Shaping a minibinder against the Veg protein

The starting design is a 93-residue minibinder that lays its strands and their adjoining loops against strands and a loop of the Veg protein from Bacillota. All structures and effects described here come from computer prediction, not from measurement.

Target sequence: MASRNPLDGKNQLQEIRKNIEGYVGQKIVLKANKGRKKTTVREGILEETYPSIFIVRIDGKFDDSVRRVSYSYSDILTETVEITICNDGEETRVS

Starting design: DLYMERMKEISKSILEEVLRELGFENAKVSIEERDSDFLFLVNLDPEDEDGPVILLIVRGDVVLIFPHRGEPENEENEEAIRNLFIEKLKKYQ

Backbone model:
Amino acid sequence: MASRNPLDGKNQLQEIRKNIEGYVGQKIVLKANKGRKKTTVREGILEETYPSIFIVRIDGKFDDSVRRVSYSYSDILTETVEITICNDGEETRVS
Amino acid sequence: DLYMERMKEISKSILEEVLRELGFENAKVSIEERDSDFLFLVNLDPEDEDGPVILLIVRGDVVLIFPHRGEPENEENEEAIRNLFIEKLKKYQ
């Protein structure tokens, strides 16, 4: 079982990018897990992708503003952010 | 495409000037291209893996900016960078 090869990090990053690109337009749940901020959970839409980052659109509950925030594919790899694709009661975690 | 390449070079030069004026002398700017826009990924503190990062997209005559990860520091830096970038870009028409 060769899950800890250093070159596998680059391959994992490319696979994450490919998966994220395939889910553009879909509803997601985003969980941010890192130390300068408390863990937060947000719902949004996976809106656009670029080679190193992707953009999500996060709707506020009761305000009228739409907010866009970017994350990198490496944020998924390091588990700084967790993305779950939501398809009518089915959930698929991107990793 | 000579127009897109010129806009990319102008935009990069302006962004680097903005970062210097705002005190981000060590910032690292990466550029990613799509058919109709440029994305600038701005790492304001390259030595800090969790440091502040801002995204700026130039799409035609529209400048879009948003924070990376939604951190409050990134939101404040986003506004300052966006405002000064737009002001300087207008001088190129």

At one end of the interface, binder Arg34, Asp37, Leu39, Ile57 and Arg59 surround target Tyr50, with both arginines forming salt bridges to target Glu48. At the other, the backbone of binder Pro67 and Arg69 hydrogen bonds to that of target Ser70. Every change is made in the binder, and each candidate is compared with the working design, the best so far.

Q: Binder Arg69 lies against target Tyr71 and pairs with target Asp75, while binder Glu73 pairs with target Arg36. What do R69Y and E73K do?

A: Predicted affinity is about the same, so the starting design stays. Both salt bridges go, but Tyr69 keeps the backbone bond and rests against target Ala32, Lys34, Tyr71 and Val81. The added packing may offset the lost charge pairs.

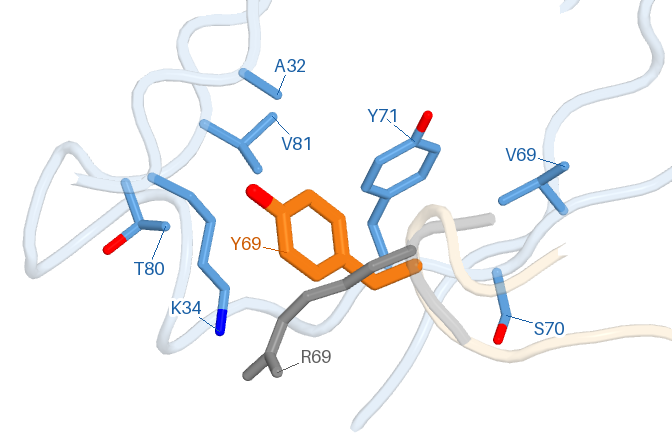
R69Y near target Ala32, Lys34, Tyr71 and Val81, with the old side chain gray, the new one orange and target residues blue. Here and below, any dashes link polar atoms that lie close in one sampled model; a bond that most other predictions lack is treated as absent in the text.

Q: Binder Leu55 sits on target Ile53 and Ser70, and binder Gly70 grazes target Val69. How do L55F and G70I fare?

A: The pair is a predicted loss and is dropped. The model cannot place the binder reliably. Crowding by either larger side chain is plausible, but no contacts are available to confirm it.

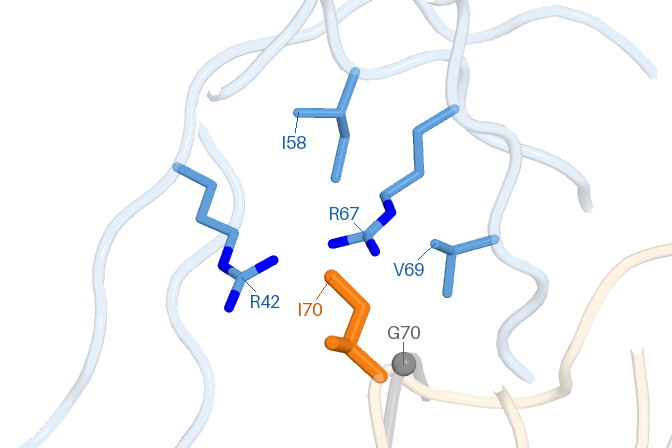
G70I with target Arg42, Ile58, Arg67 and Val69.

Q: Binder Asp50 has no lasting partner on the target, while binder Glu71 pairs with target Arg36. What follows from D50Q and E71Y?

A: The modelled interaction is essentially unchanged, and neither change is kept. Neither new residue holds a target contact, suggesting that this loop salt bridge contributes little.

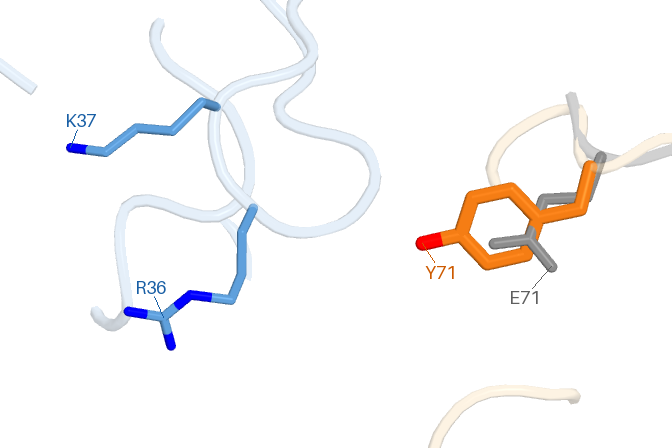
E71Y with target Arg36 and Lys37.

Q: Binder Leu55 touches target Ile53 and Ser70, while binder Leu64 makes no consistent contact. What about L55H with L64E?

A: This candidate is predicted to strengthen binding and becomes the working design. His55 keeps the packing and adds a hydrogen bond to target Ser70, while Glu64 forms a salt bridge with target Arg68. Binder His68 gives up its own contacts with that serine. Both changes offer a polar target residue a suitable partner, so either could account for the gain.

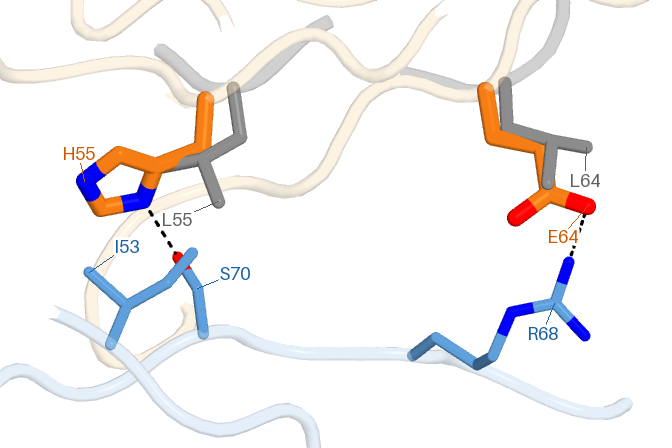
L55H and L64E with target Ile53, Arg68 and Ser70.

Q: Binder Glu32 lies against target Pro51 and hydrogen bonds to the backbone and side chain of target Ser52. Binder His55 bonds to target Ser70. What happens with E32S and H55W?

A: Predicted affinity is far lower, and the candidate is set aside. No dependable arrangement of the complex emerges. Serine may be too short to reach the target loop, or tryptophan too large for the histidine's place.

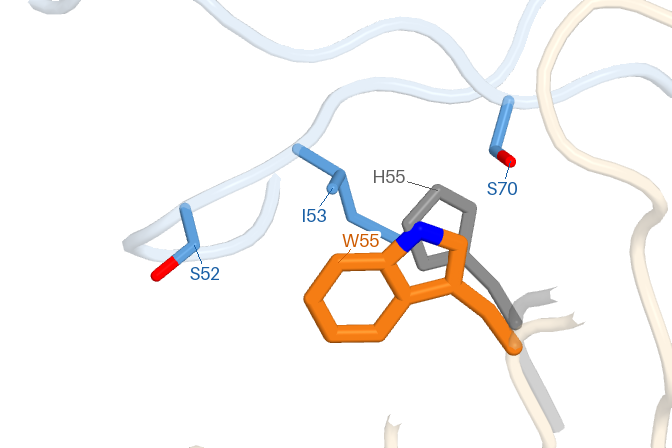
H55W with target Ser52, Ile53 and Ser70.

Q: Binder His68 now touches target Tyr71 and hydrogen bonds to target Asp75. What does H68F do?

A: The modelled interaction gets stronger, and the change is carried forward. Phe68 loses the hydrogen bond but lies across target Ser70, Tyr71 and Ser72, and binder Phe66 gains contact with target Val69. Covering this strand with a nonpolar ring appears to be worth more than the polar contact.

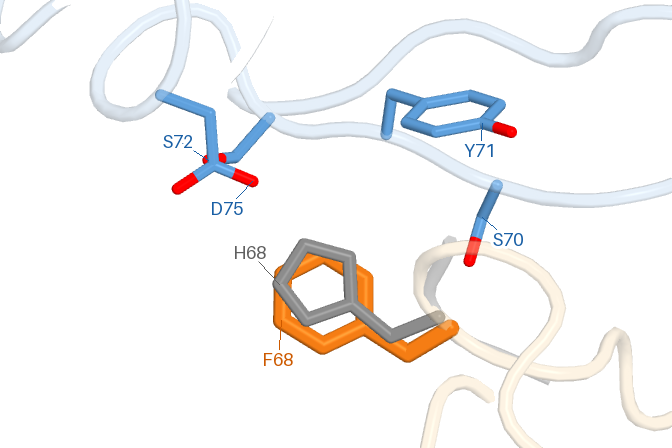
H68F with target Ser70, Tyr71, Ser72 and Asp75.

Q: Binder Ile57 rests against target Tyr50. How does I57Y fare?

A: By the model, this candidate is less likely to bind, so isoleucine stays. Tyr57 only brushes target Tyr50, and binder Phe66 loses target Val69. The new side chain, with its polar hydroxyl, may fit poorly here.

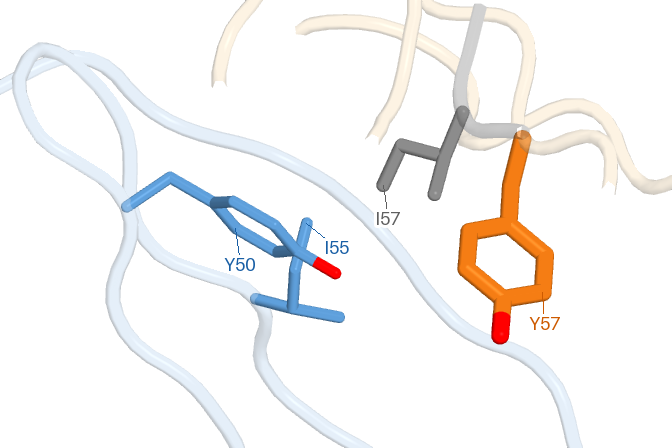
I57Y with target Tyr50 and Ile55.

Q: Binder Arg34 pairs with target Glu48, bonds to the backbone of target Thr49 and lies on target Tyr50. Binder Glu73 now just grazes target Lys34. What comes of R34Y and E73P?

A: The result is a large predicted loss, and both are discarded. Tyr34 contacts target Tyr50 and Pro51 but makes neither of the arginine's polar interactions, while Pro73 scarcely reaches target Arg67. Losing those interactions is a likely cause, though proline could also distort its loop.

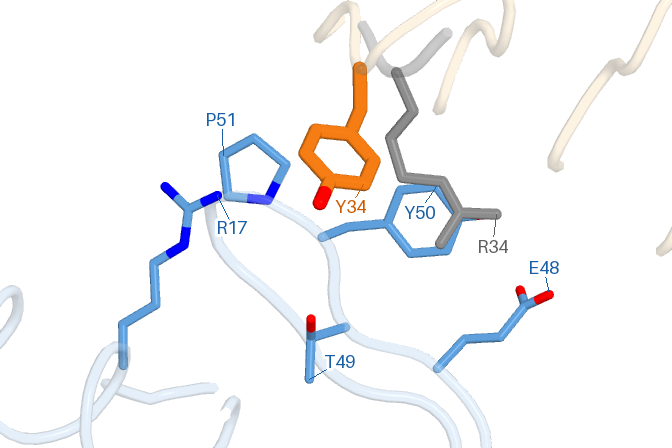
R34Y with target Glu48, Thr49, Tyr50 and Pro51.

Q: Binder Phe68 covers target Ser70, Tyr71 and Ser72. What is the effect of F68N?

A: It is predicted to weaken binding, and phenylalanine remains. Asn68 only skims that stretch, and the backbone bond from binder Pro67 to target Ser70 disappears. A small polar side chain probably cannot seat the loop as the ring does.

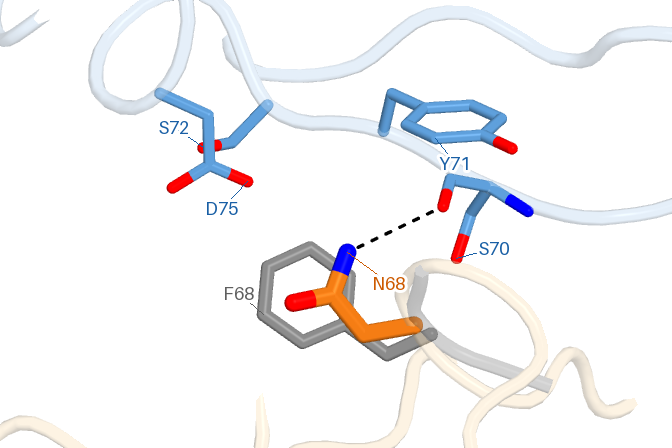
F68N with target Ser70, Tyr71, Ser72 and Asp75.

Q: Binder Ile57 still leans on target Tyr50. What does I57F bring?

A: Predicted affinity is higher, and Phe57 enters the working design. Its ring makes only light contact with target Tyr50. Elsewhere, binder Phe66 gains a backbone hydrogen bond to target Ser70, and binder Asp37 is no longer close to the like charge of target Glu48. The benefit may therefore be indirect. The contrast with tyrosine suggests that the hydroxyl, more than the ring, is unwelcome.

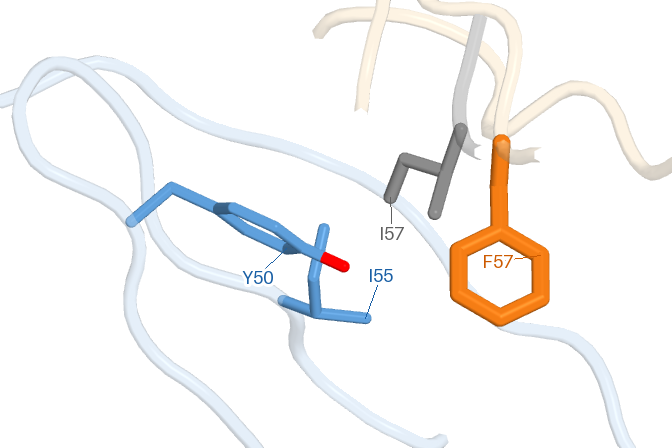
I57F with target Tyr50 and Ile55.

Q: Binder Pro67 sits against target Val69 and shares a backbone hydrogen bond with target Ser70. What happens with P67F?

A: The modelled interaction gets much weaker, so proline is retained. Phe67 has no stable contact with the target, and the neighbouring backbone bond from binder Phe66 goes too. Proline's compact, rigid ring probably holds this segment in shape for pairing with the target strand.

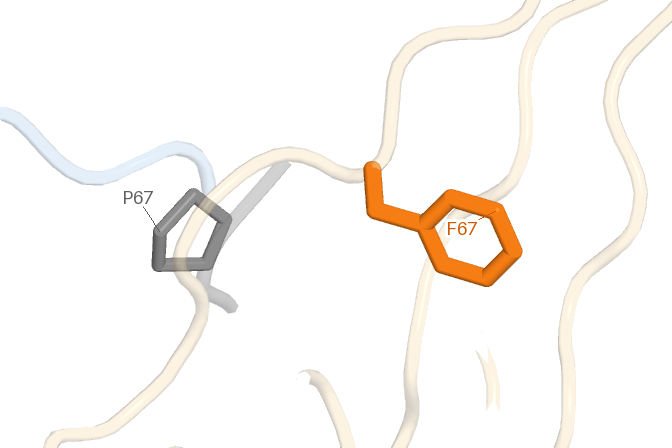
P67F, with the old binder laid onto the new pose and no target residue near enough to draw.

Q: Binder Arg34 and Arg69 form salt bridges with target Glu48 and Asp75, respectively, and each lies on a target tyrosine. How do R34K and R69G fare?

A: The model makes this candidate far less likely to bind, and it is dropped. Its position on the target is too uncertain to give contacts. Glycine removes a side chain and loosens the backbone, and lysine lacks arginine's flat hydrogen-bonding group; either could matter.

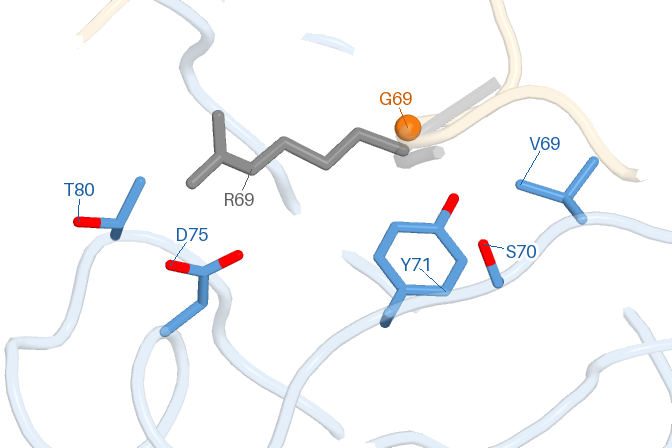
R69G with target Ser70, Tyr71 and Asp75.

Q: Binder Asp37 hydrogen bonds to target Tyr50, and the backbone of binder Gly70 bonds to target Arg42. What do D37I and G70Q do?

A: They bring a large predicted loss and are not kept. Ile37 hardly meets target Tyr50, while Gln70 bonds to target Arg42 and touches target Val69. Target Ser70 loses its packing with binder His55 and its bond with binder Phe66. The missing aspartate bond or a loop displaced by glutamine might be responsible.

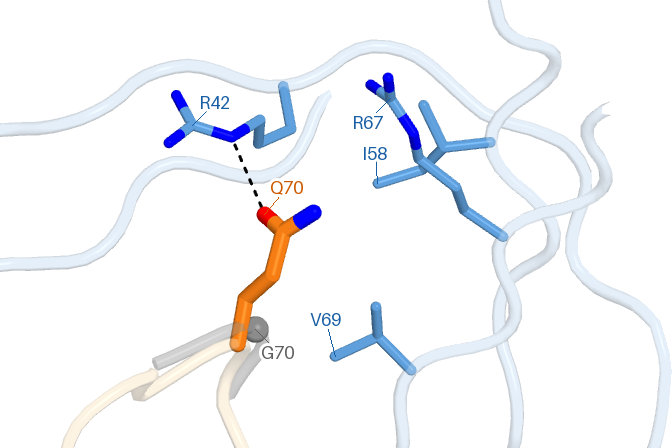
G70Q with target Arg42, Ile58, Arg67 and Val69.

Q: Binder Glu32 touches target Tyr50 and Pro51 and bonds to target Ser52, while binder Arg69 pairs with target Asp75. What about E32D and R69K?

A: Predicted affinity is much lower, and the working design stands. Lys69 keeps the arginine's contacts. Asp32 loses target Tyr50 but still bonds to target Ser52 and adds a bond to the backbone of target Ile53. These contacts do not explain so large a drop.

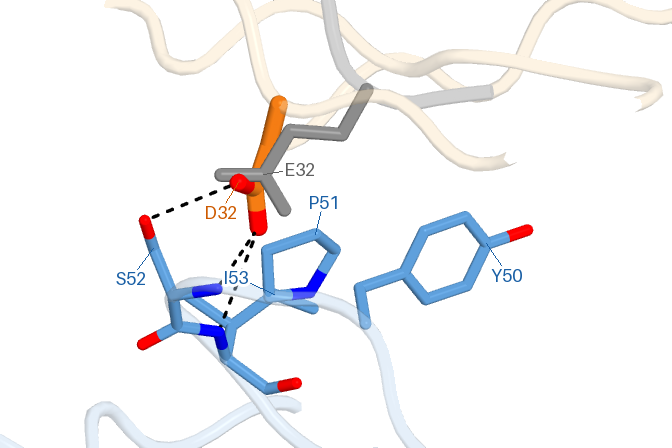
E32D with target Tyr50, Pro51, Ser52 and Ile53.

Q: Binder Arg69 engages target Ser70, Tyr71 and Asp75. What does R69F do alone?

A: It is predicted to weaken binding greatly, so arginine stays. Phe69 lies against target Lys34 and Tyr71, but the salt bridge is gone, as are the backbone bonds from binder positions 67 and 69 to target Ser70. The earlier tyrosine candidate keeps that backbone pairing with no net loss, so its disruption may matter more than the charge.

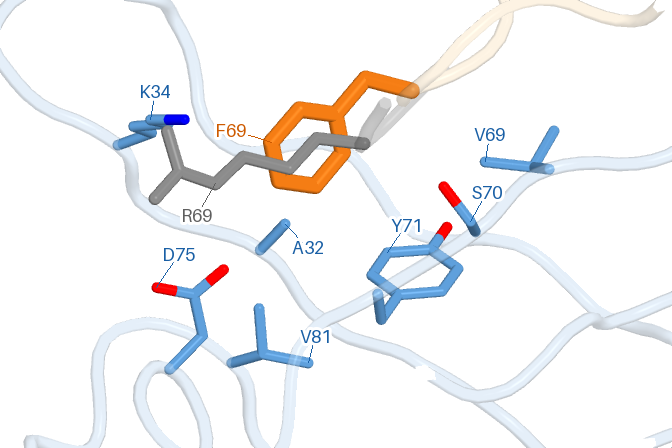
R69F with target Lys34, Ser70, Tyr71 and Asp75.

Q: Binder Phe68 spans target Ser70 through Ser72. How does F68L fare?

A: The modelled interaction becomes far weaker, and the change is rejected. Leu68 reaches target Ser70 and Tyr71 but not Ser72, and binder Phe66 loses its backbone bond. Nonpolar character alone seems insufficient where a broad, flat ring fits.

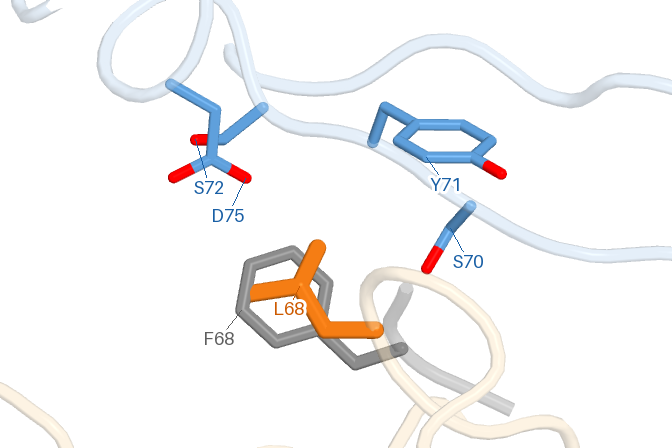
F68L with target Ser70, Tyr71, Ser72 and Asp75.

Q: Binder Leu39 contacts target Tyr50 and Ile53, and binder Phe57 brushes the same tyrosine. What follows from L39I and F57A?

A: The pair gives a predicted gain and is carried forward. Ile39 touches only target Tyr50, which Ala57 just grazes. Binder Arg34 regains hydrogen bonds to target Thr49 and Tyr50, although binder Asp37 again nears target Glu48. Less bulk may let the target loop settle against the binder, but neither change can be credited alone.

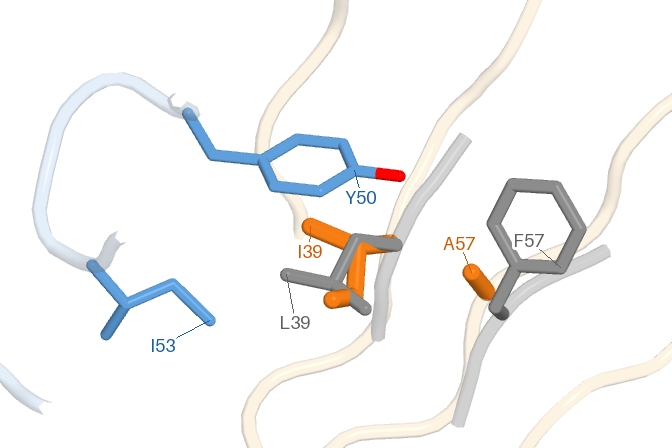
L39I and F57A with target Tyr50 and Ile53.

Q: Binder Phe66 nestles against target Ile55, Arg68, Val69 and Ser70, while binder Pro72 has no regular partner. What happens with F66W and P72D?

A: Predicted affinity falls sharply, and neither is kept. Trp66 loses target Ser70, binder Pro67 loses target Val69, and Asp72 makes only glancing contact with target Arg67. The larger ring may shift this segment, or removing proline may loosen the loop.

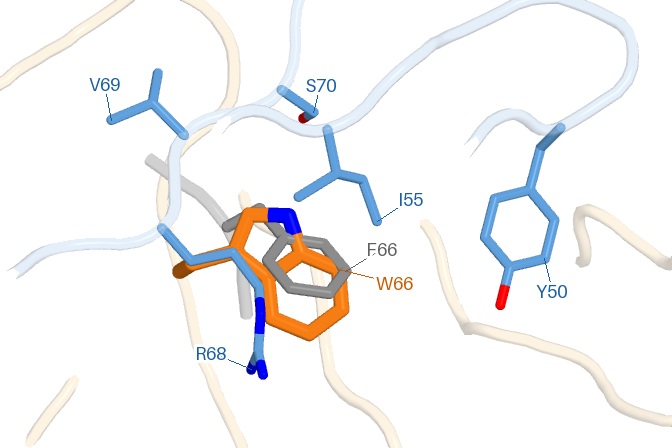
F66W with target Ile55, Arg68, Val69 and Ser70.

The best design overall carries L39I, L55H, I57A, L64E and H68F, and its predicted binding is far stronger than that of the starting design.

Final design: DLYMERMKEISKSILEEVLRELGFENAKVSIEERDSDFIFLVNLDPEDEDGPVIHLAVRGDVVEIFPFRGEPENEENEEAIRNLFIEKLKKYQ

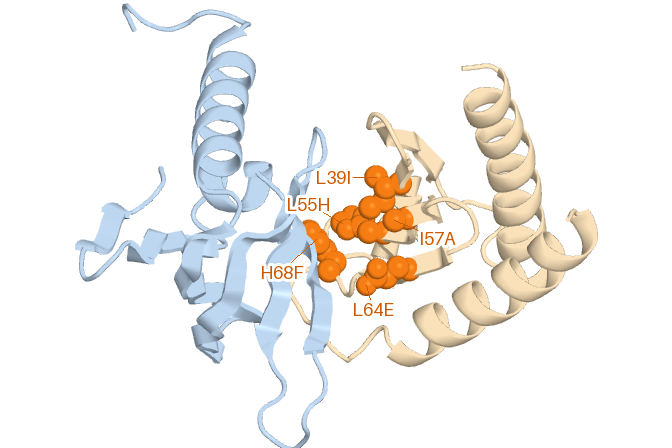
The final complex, with the target pale blue, the binder pale orange and side chains that differ from the start as orange spheres.

The predictions favor a binder that pairs its backbone with target Ser70 and covers the surrounding strand. Binder Phe66, Pro67 and Phe68 supply the packing, and Arg69 adds a salt bridge to target Asp75. Single changes most directly support proline at binder position 67, a phenyl ring at 68 and arginine over phenylalanine at 69. Binder His55 and Glu64 are favored together, as polar partners for target Ser70 and Arg68.

Around target Tyr50, the favored arrangement keeps binder Arg34 and Arg59 facing target Glu48, binder Asp37 bonded to the tyrosine, and binder Glu32 bonded to target Ser52. Binder position 57 needs no large side chain when 39 is isoleucine.

The predictions argue against tyrosine at binder position 57, asparagine or leucine at 68, and changes that break the backbone pairing. With less certainty, because the changes come in pairs, they also disfavor large rings at 55, tryptophan at 66, and replacing binder Glu32, Arg34 or Gly70, even when the charge is preserved.